# Substitutions in a nanobody against a YafQ family toxin

The target was a bacterial YafQ family toxin from a type II toxin-antitoxin system: MRKVSRTTQFKKDVKRIQKRGKRFDTFKSIIIQLAKGEKLSERFRDHALVGEYKGSRECHIEPDWLLIYELTDDEIVLVRTGSHADLFK

The starting binder was a 118-residue nanobody: EVQLVESGGGVVQPGRSLRLSCAASGFTFSFYFMHWVRQAPGKGLEWIGNIEAGGSLKYNPSLKSLVTISRDDSTNTLYLQMNSLRAEDTAIYYCARSDVFSDYFDYWGKGTLVTVSS

Here is the predicted structure of the unmutated complex.
Amino acid sequence: MRKVSRTTQFKKDVKRIQKRGKRFDTFKSIIIQLAKGEKLSERFRDHALVGEYKGSRECHIEPDWLLIYELTDDEIVLVRTGSHADLFK
Amino acid sequence: EVQLVESGGGVVQPGRSLRLSCAASGFTFSFYFMHWVRQAPGKGLEWIGNIEAGGSLKYNPSLKSLVTISRDDSTNTLYLQMNSLRAEDTAIYYCARSDVFSDYFDYWGKGTLVTVSS
């Protein structure tokens, strides 16, 4: 079981997505599976990031709704969430 | 309708143990972090601890040796085990929930009274 932590920017990202009227049930389910150490379905395209983002992972809540997170044995840190435009501009 | 209903309170002698329950309904219990908070007569709110949706536990450092929090997602029930009760543990005990996205409580129960008295 992993503790769930959130960055300040992640909290701001969530507020932005909430204002867009998105449903969060799938997102909550993904976070809980990761906190329990369960394998995500292939459809979420969960993968490690490389280069300067080594140590972070990315998965797709929806095709253009991303979660960037860091994972250790004891903790999941929710780093960023949003569309590609939100996160990579 | 979200509901949180605490039970198991009552009068208990010093040195004894007590287990409180919080029955949850109206939401997907397994998706939420659950907390215990208490308020002694004439005092402010004191956070006891939480159990996250993934099962991770965190306790108020001043209480961690005296309490155990658990949850049963199959029965939508949160538990607080308290040991070696003292008169200063007399309080109204509340369960509360928060989601994985925020640090604040969005729903509270009405509380259950625990009185530690000889």

Numbering is sequential along each chain, not by an antibody scheme. All structures and outcomes were computed predictions, untested by experiment.

The site combined a largely hydrophobic helical surface with a strand carrying target K3, V4 and R6. The nanobody's CDR1 loop lay against target K28 and I32, CDR2 met the strand, and CDR3 reached both surfaces. Each mutant was made from the best design so far, called the reference, and compared with it.

## S to I at position 30, Y to W at position 32

With these substitutions, the nanobody was predicted to bind less readily. In CDR1, S30 had grazed target I32, and Y32 had hydrogen-bonded to target K28. The mutant had no reliable pose. Losing the tyrosine hydroxyl may have mattered, but neither substitution was tested alone.

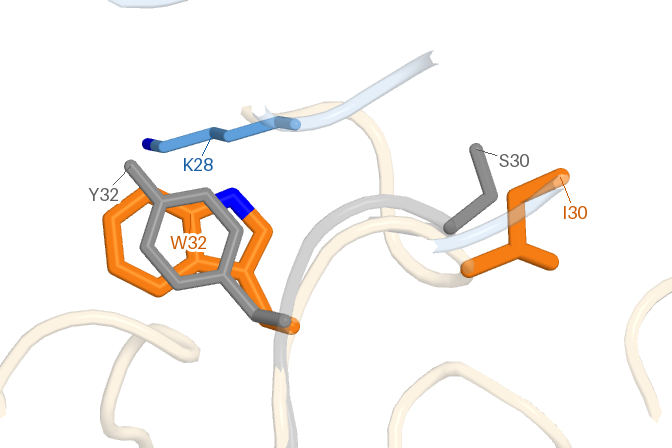
Positions 30 (S to I) and 32 (Y to W) with target K28, showing old side chains in gray, new in orange and target residues in blue. In every panel, a dashed line is a polar contact in that particular model; some don't hold up in repeat predictions, and the text doesn't count them.

## S to G at position 30

Simulations predicted that this mutant would bind far less favorably than the reference, and its placement was uncertain. The serine's slight contact with target I32 hardly explained so large a loss; glycine may have made CDR1 too flexible.

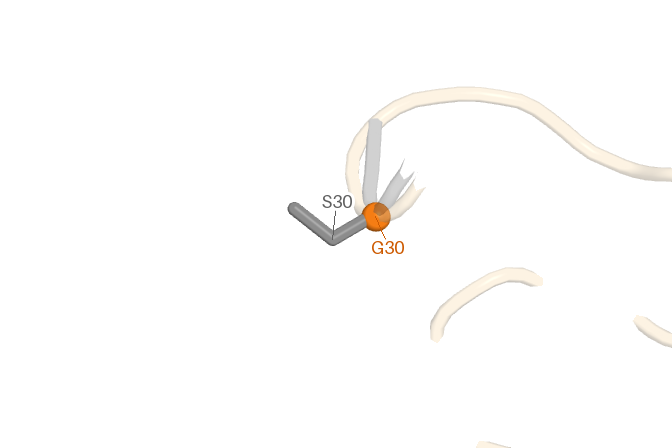
S to G at position 30, laid onto the reference pose, with no target residue close enough to draw.

## D to Y at position 103

Tyrosine here yielded a binder expected to grip less firmly. D103 in CDR3 had formed salt bridges with target R6 and K11. No dependable pose emerged, plausibly because a neutral ring could not balance those two positive charges.

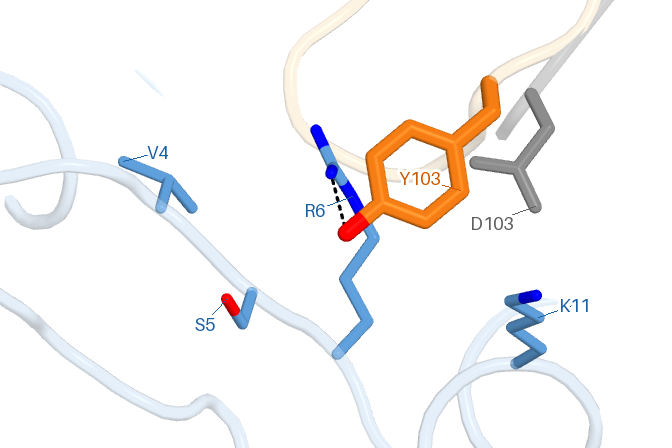
D to Y at position 103, with target V4, S5, R6 and K11.

## G to L at position 54

Against the reference, predicted binding was far weaker. G54 in CDR2 had just brushed target M1, A35 and K36. The mutant could not be placed reliably, suggesting that leucine lacked room or disfavored a backbone shape open to glycine.

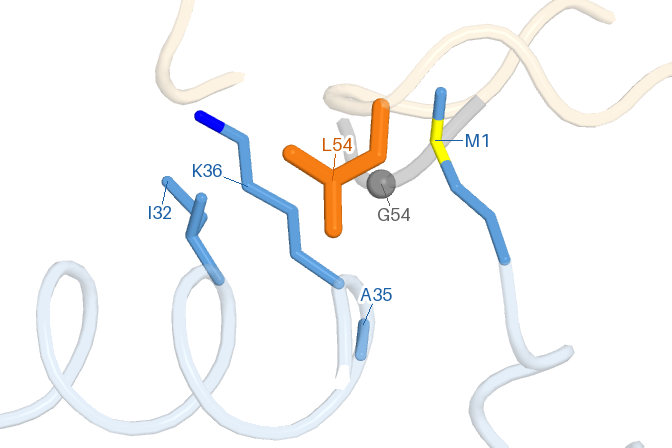
G to L at position 54, with target M1, I32, A35 and K36.

## F to G at positions 33 and 101

With both substitutions, the modelled nanobody bound far less readily. F33 in CDR1 had rested on target V4, while F101 in CDR3 had nestled among target F10, V14, F24, F27, K28 and I31. Removing both rings stripped away much hydrophobic surface, and no convincing pose remained.

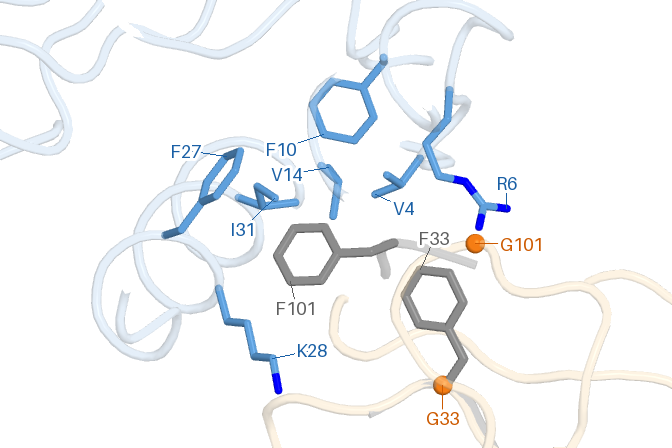
F to G at positions 33 and 101 on the reference pose, with target residues including V4, F27 and I31.

## Y to V at position 32, S to D at position 56

This mutant's computed binding was far less favorable, with no clear pose. Valine could not reproduce the hydrogen bond from binder Y32 to target K28. S56 in CDR2 had lain against target K3, and any attraction between aspartate and that lysine apparently fell short.

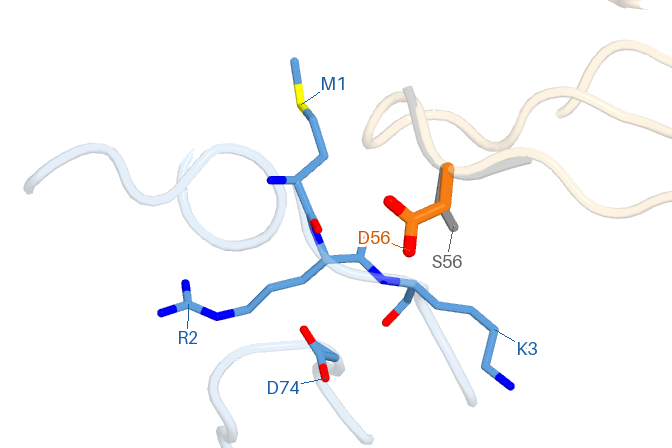
S to D at position 56 on the reference pose, with target M1, R2, K3 and D74.

## F to V at position 33

Valine yielded a looser predicted grip and an uncertain pose. Although still hydrophobic, it is shorter than phenylalanine and may not have reached target V4 as the ring had.

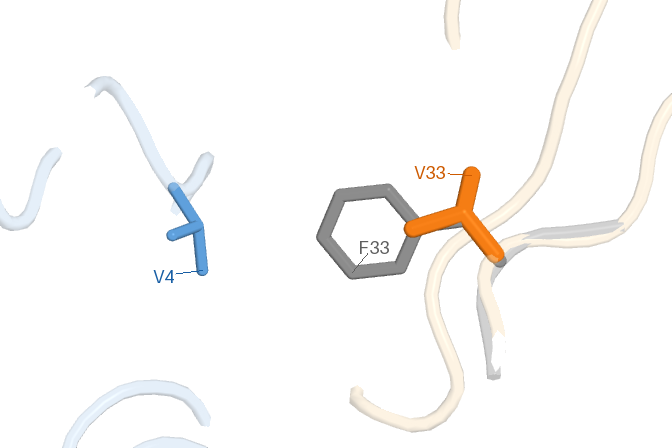
F to V at position 33 on the reference pose, with target V4.

## S to D at position 56, V to E at position 100

Set against the reference, this mutant was computed to bind more weakly. Binder S56 and V100 had contacted target K3 and I31, respectively. In a different pose, D56 formed a salt bridge with target K11, while E100 formed one with target R6 and a backbone hydrogen bond to target Q18. New charge pairs thus did not guarantee a better interface.

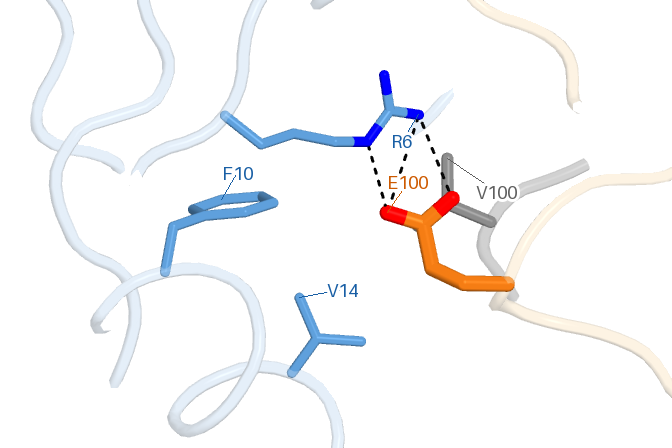
V to E at position 100, with the old binder laid onto the new pose beside target R6, F10 and V14.

## E to S at position 52

The nanobody was now predicted to bind far less readily. E52 in CDR2 had lain along target K3 and hydrogen-bonded to the backbone of target V4. Serine was probably too short to do the same, and the pose was unresolved.

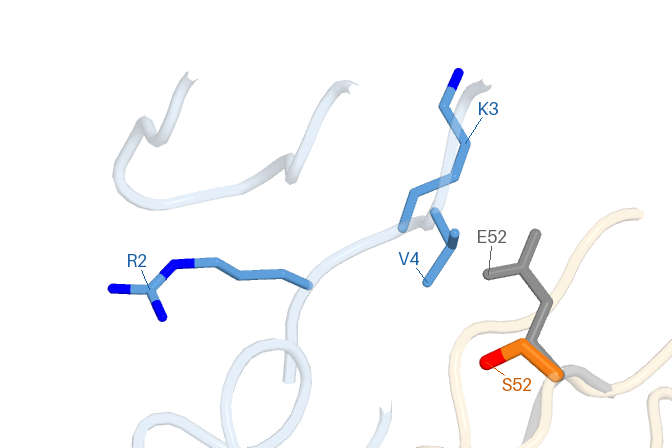
E to S at position 52 on the reference pose, with target R2, K3 and V4.

## F to R at position 31

In simulations, arginine made predicted binding far less favorable. F31 in CDR1 had pressed against target D25, K28 and I32. The mutant lacked a trustworthy pose, perhaps because it traded a flat hydrophobic surface for a positive charge near lysine.

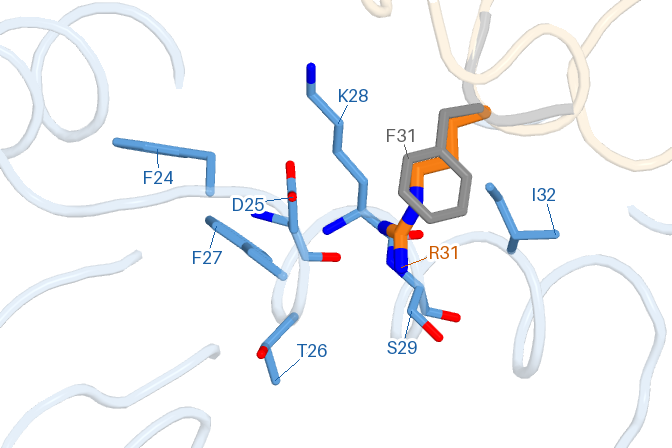
F to R at position 31 on the reference pose, with target residues including D25, K28 and I32.

## S to I at position 56

Isoleucine yielded a binder expected to hold less firmly. Serine had sat against target K3, whereas the mutant could not be positioned with confidence. A side chain branching close to the backbone may have fitted poorly.

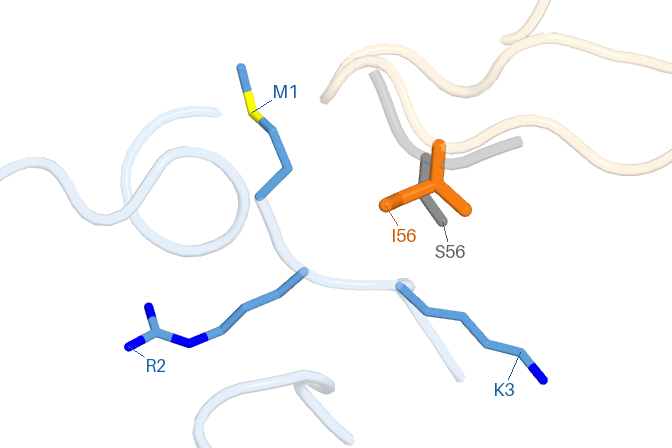
S to I at position 56, with target M1, R2 and K3.

## S to T at position 102

Mutant and reference were predicted to bind about equally. This CDR3 position kept its backbone hydrogen bond to target R6, which apparently tolerated the extra methyl group. The starting design remained the reference.

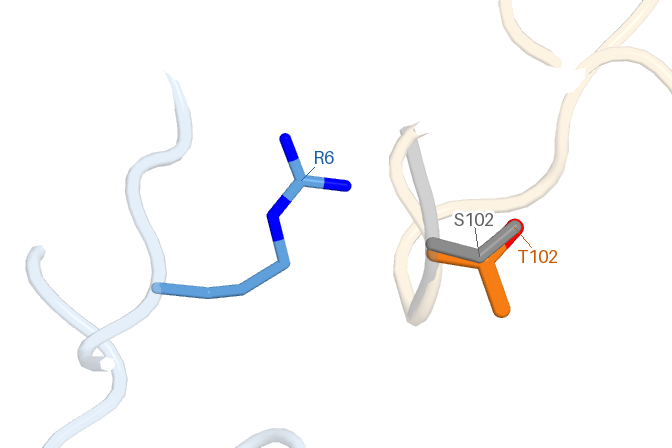
S to T at position 102, with target R6.

## S to W at position 56

With tryptophan, the nanobody was predicted to bind more readily. Where serine had leaned only on target K3, the indole spread across target M1, R2, K3 and D74. That broad, flat contact seemingly outweighed the loss of binder S102's backbone hydrogen bond to target R6. This mutant became the reference.

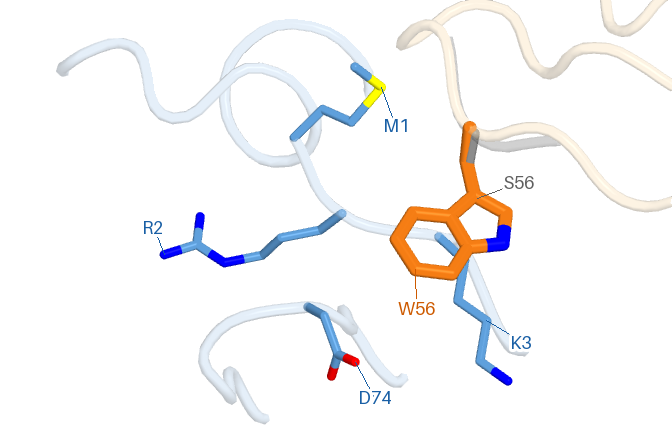
S to W at position 56, with target M1, R2, K3 and D74.

## W to G at position 56

Modelled binding was far less favorable than for the new reference. Glycine gave up the indole's contacts and merely grazed target K3. Binder F101 and S102 gained backbone hydrogen bonds to target R6 while V100 lost its own, an exchange that apparently could not replace the ring.

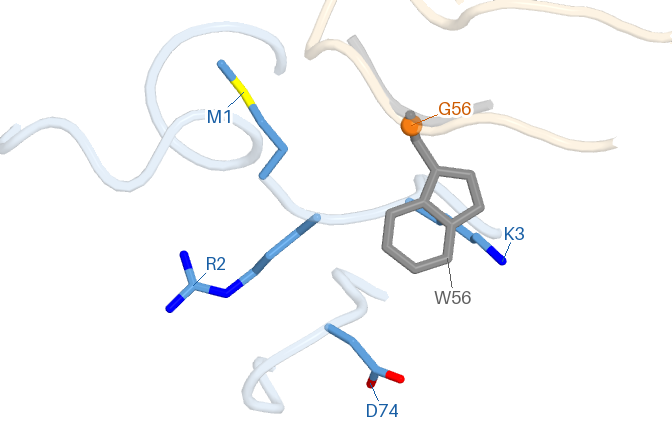
W to G at position 56, with target M1, R2, K3 and D74.

## E to R at position 52, F to W at position 101

This pair yielded a far looser predicted grip and no reliable pose. Binder E52 had hydrogen-bonded to the backbone of target V4, and F101 had occupied the hydrophobic helical surface. Arginine might have repelled target K3, or tryptophan crowded the helices; the effects could not be separated.

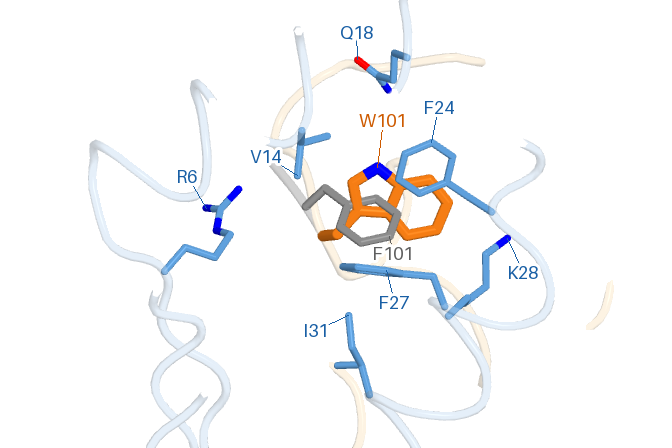
F to W at position 101, with target residues including V14, F24, F27 and I31.

## F to D at position 33, W to R at position 56

Compared with the reference, computed binding was far weaker. The pose shifted: D33 traded packing against target V4 for a salt bridge with target R6, and R56 left the tryptophan's patch to sit near the like-charged target K11. Binder T28 and F31 gained contact with target M1, but F31 left target D25 and K28, and E52 lost its hydrogen bond.

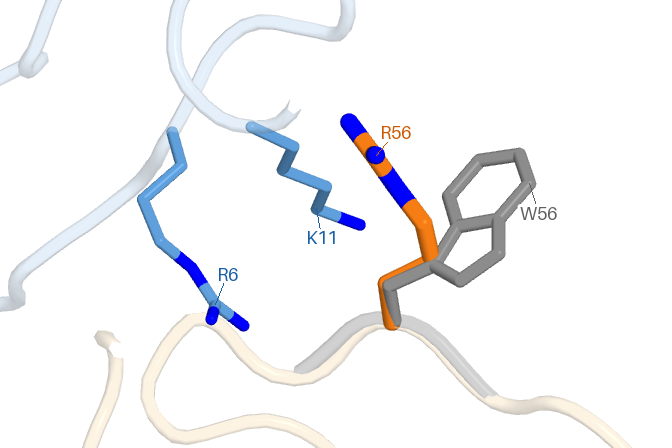
W to R at position 56, with the old binder laid onto the new pose beside target R6 and K11.

## K to N at position 58

The nanobody was now expected to bind more readily. K58 in CDR2 had made no lasting contact, and asparagine only brushed target K3, so contacts explained little. Removing a positive charge near that lysine without adding bulk may have helped. N58 joined W56 in the reference.

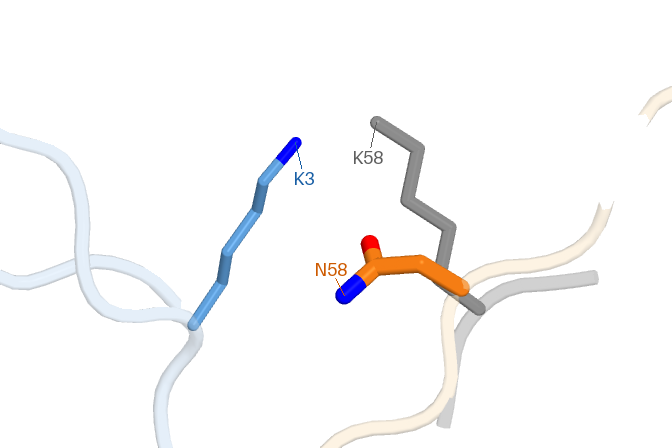
K to N at position 58, with target K3.

## F to I at position 29, S to D at position 102

In simulations, this mutant was predicted to bind more favorably than the reference. Position 29 in CDR1 made no steady contact before or after, and position 102 only skimmed target R6 in both. Elsewhere, binder D99 gained a salt bridge with target K28, F31 exchanged packing against that lysine for a backbone hydrogen bond, and F101 lost contact with target F10. The benefit may have been indirect and could not be assigned to either substitution. Both were carried forward.

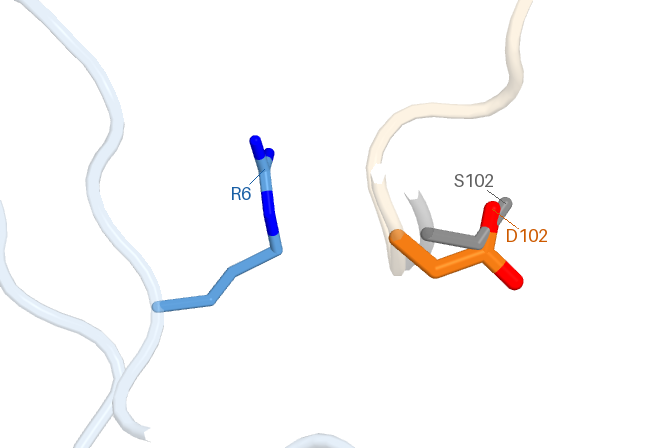
S to D at position 102, with target R6.

## N to F at position 58

Phenylalanine yielded a binder predicted to grip far less firmly. The ring pressed against target K3, which asparagine had only brushed, but binder F31 lost its backbone hydrogen bond to target K28. Added bulk may have disturbed the wider fit.

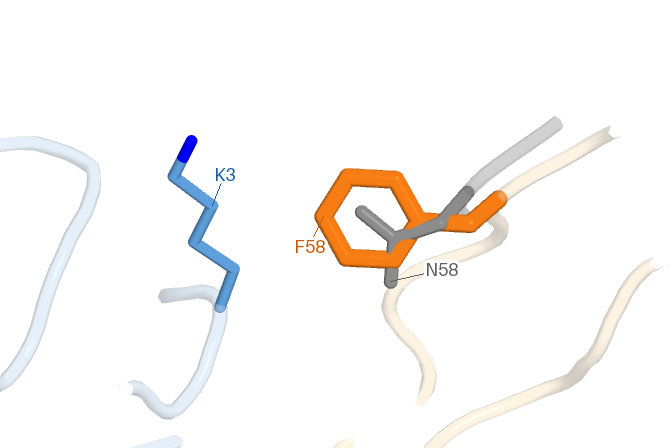
N to F at position 58, with target K3.

## The best design and what the target favored

The best design overall was: EVQLVESGGGVVQPGRSLRLSCAASGFTISFYFMHWVRQAPGKGLEWIGNIEAGGWLNYNPSLKSLVTISRDDSTNTLYLQMNSLRAEDTAIYYCARSDVFDDYFDYWGKGTLVTVSS

It carried F to I at position 29, S to W at position 56, K to N at position 58 and S to D at position 102, and was predicted to bind far better than the start.

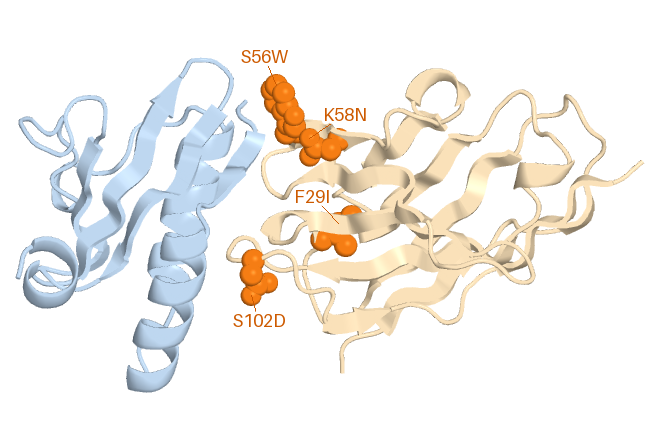
The final complex, with the target pale blue, the binder pale orange and side chains differing from the start as orange spheres.

The predictions favored aromatic side chains on both parts of the site. On the helices, binder F101 sat among target V14, F24, F27, K28 and I31, and binder F31 rested on target I32. Around the strand, binder F33 covered target V4, and W56 spanned target M1, R2, K3 and D74. Position 56 seemed to need a broad ring, since hydrophobic isoleucine did not help.

Polar contacts completed the favored interface: binder E52 reached the backbone of target V4, Y32 and D99 engaged target K28, D103 paired with target R6 and K11, and V100 made a backbone hydrogen bond to target R6. The predictions also preferred serine at binder position 30, glycine at 54 and asparagine at 58, despite their slight contacts. They argued against shrinking the interface rings, removing the acids at 52 and 103, introducing arginine toward this lysine-rich surface, or placing bulky hydrophobic groups at 54 and 58.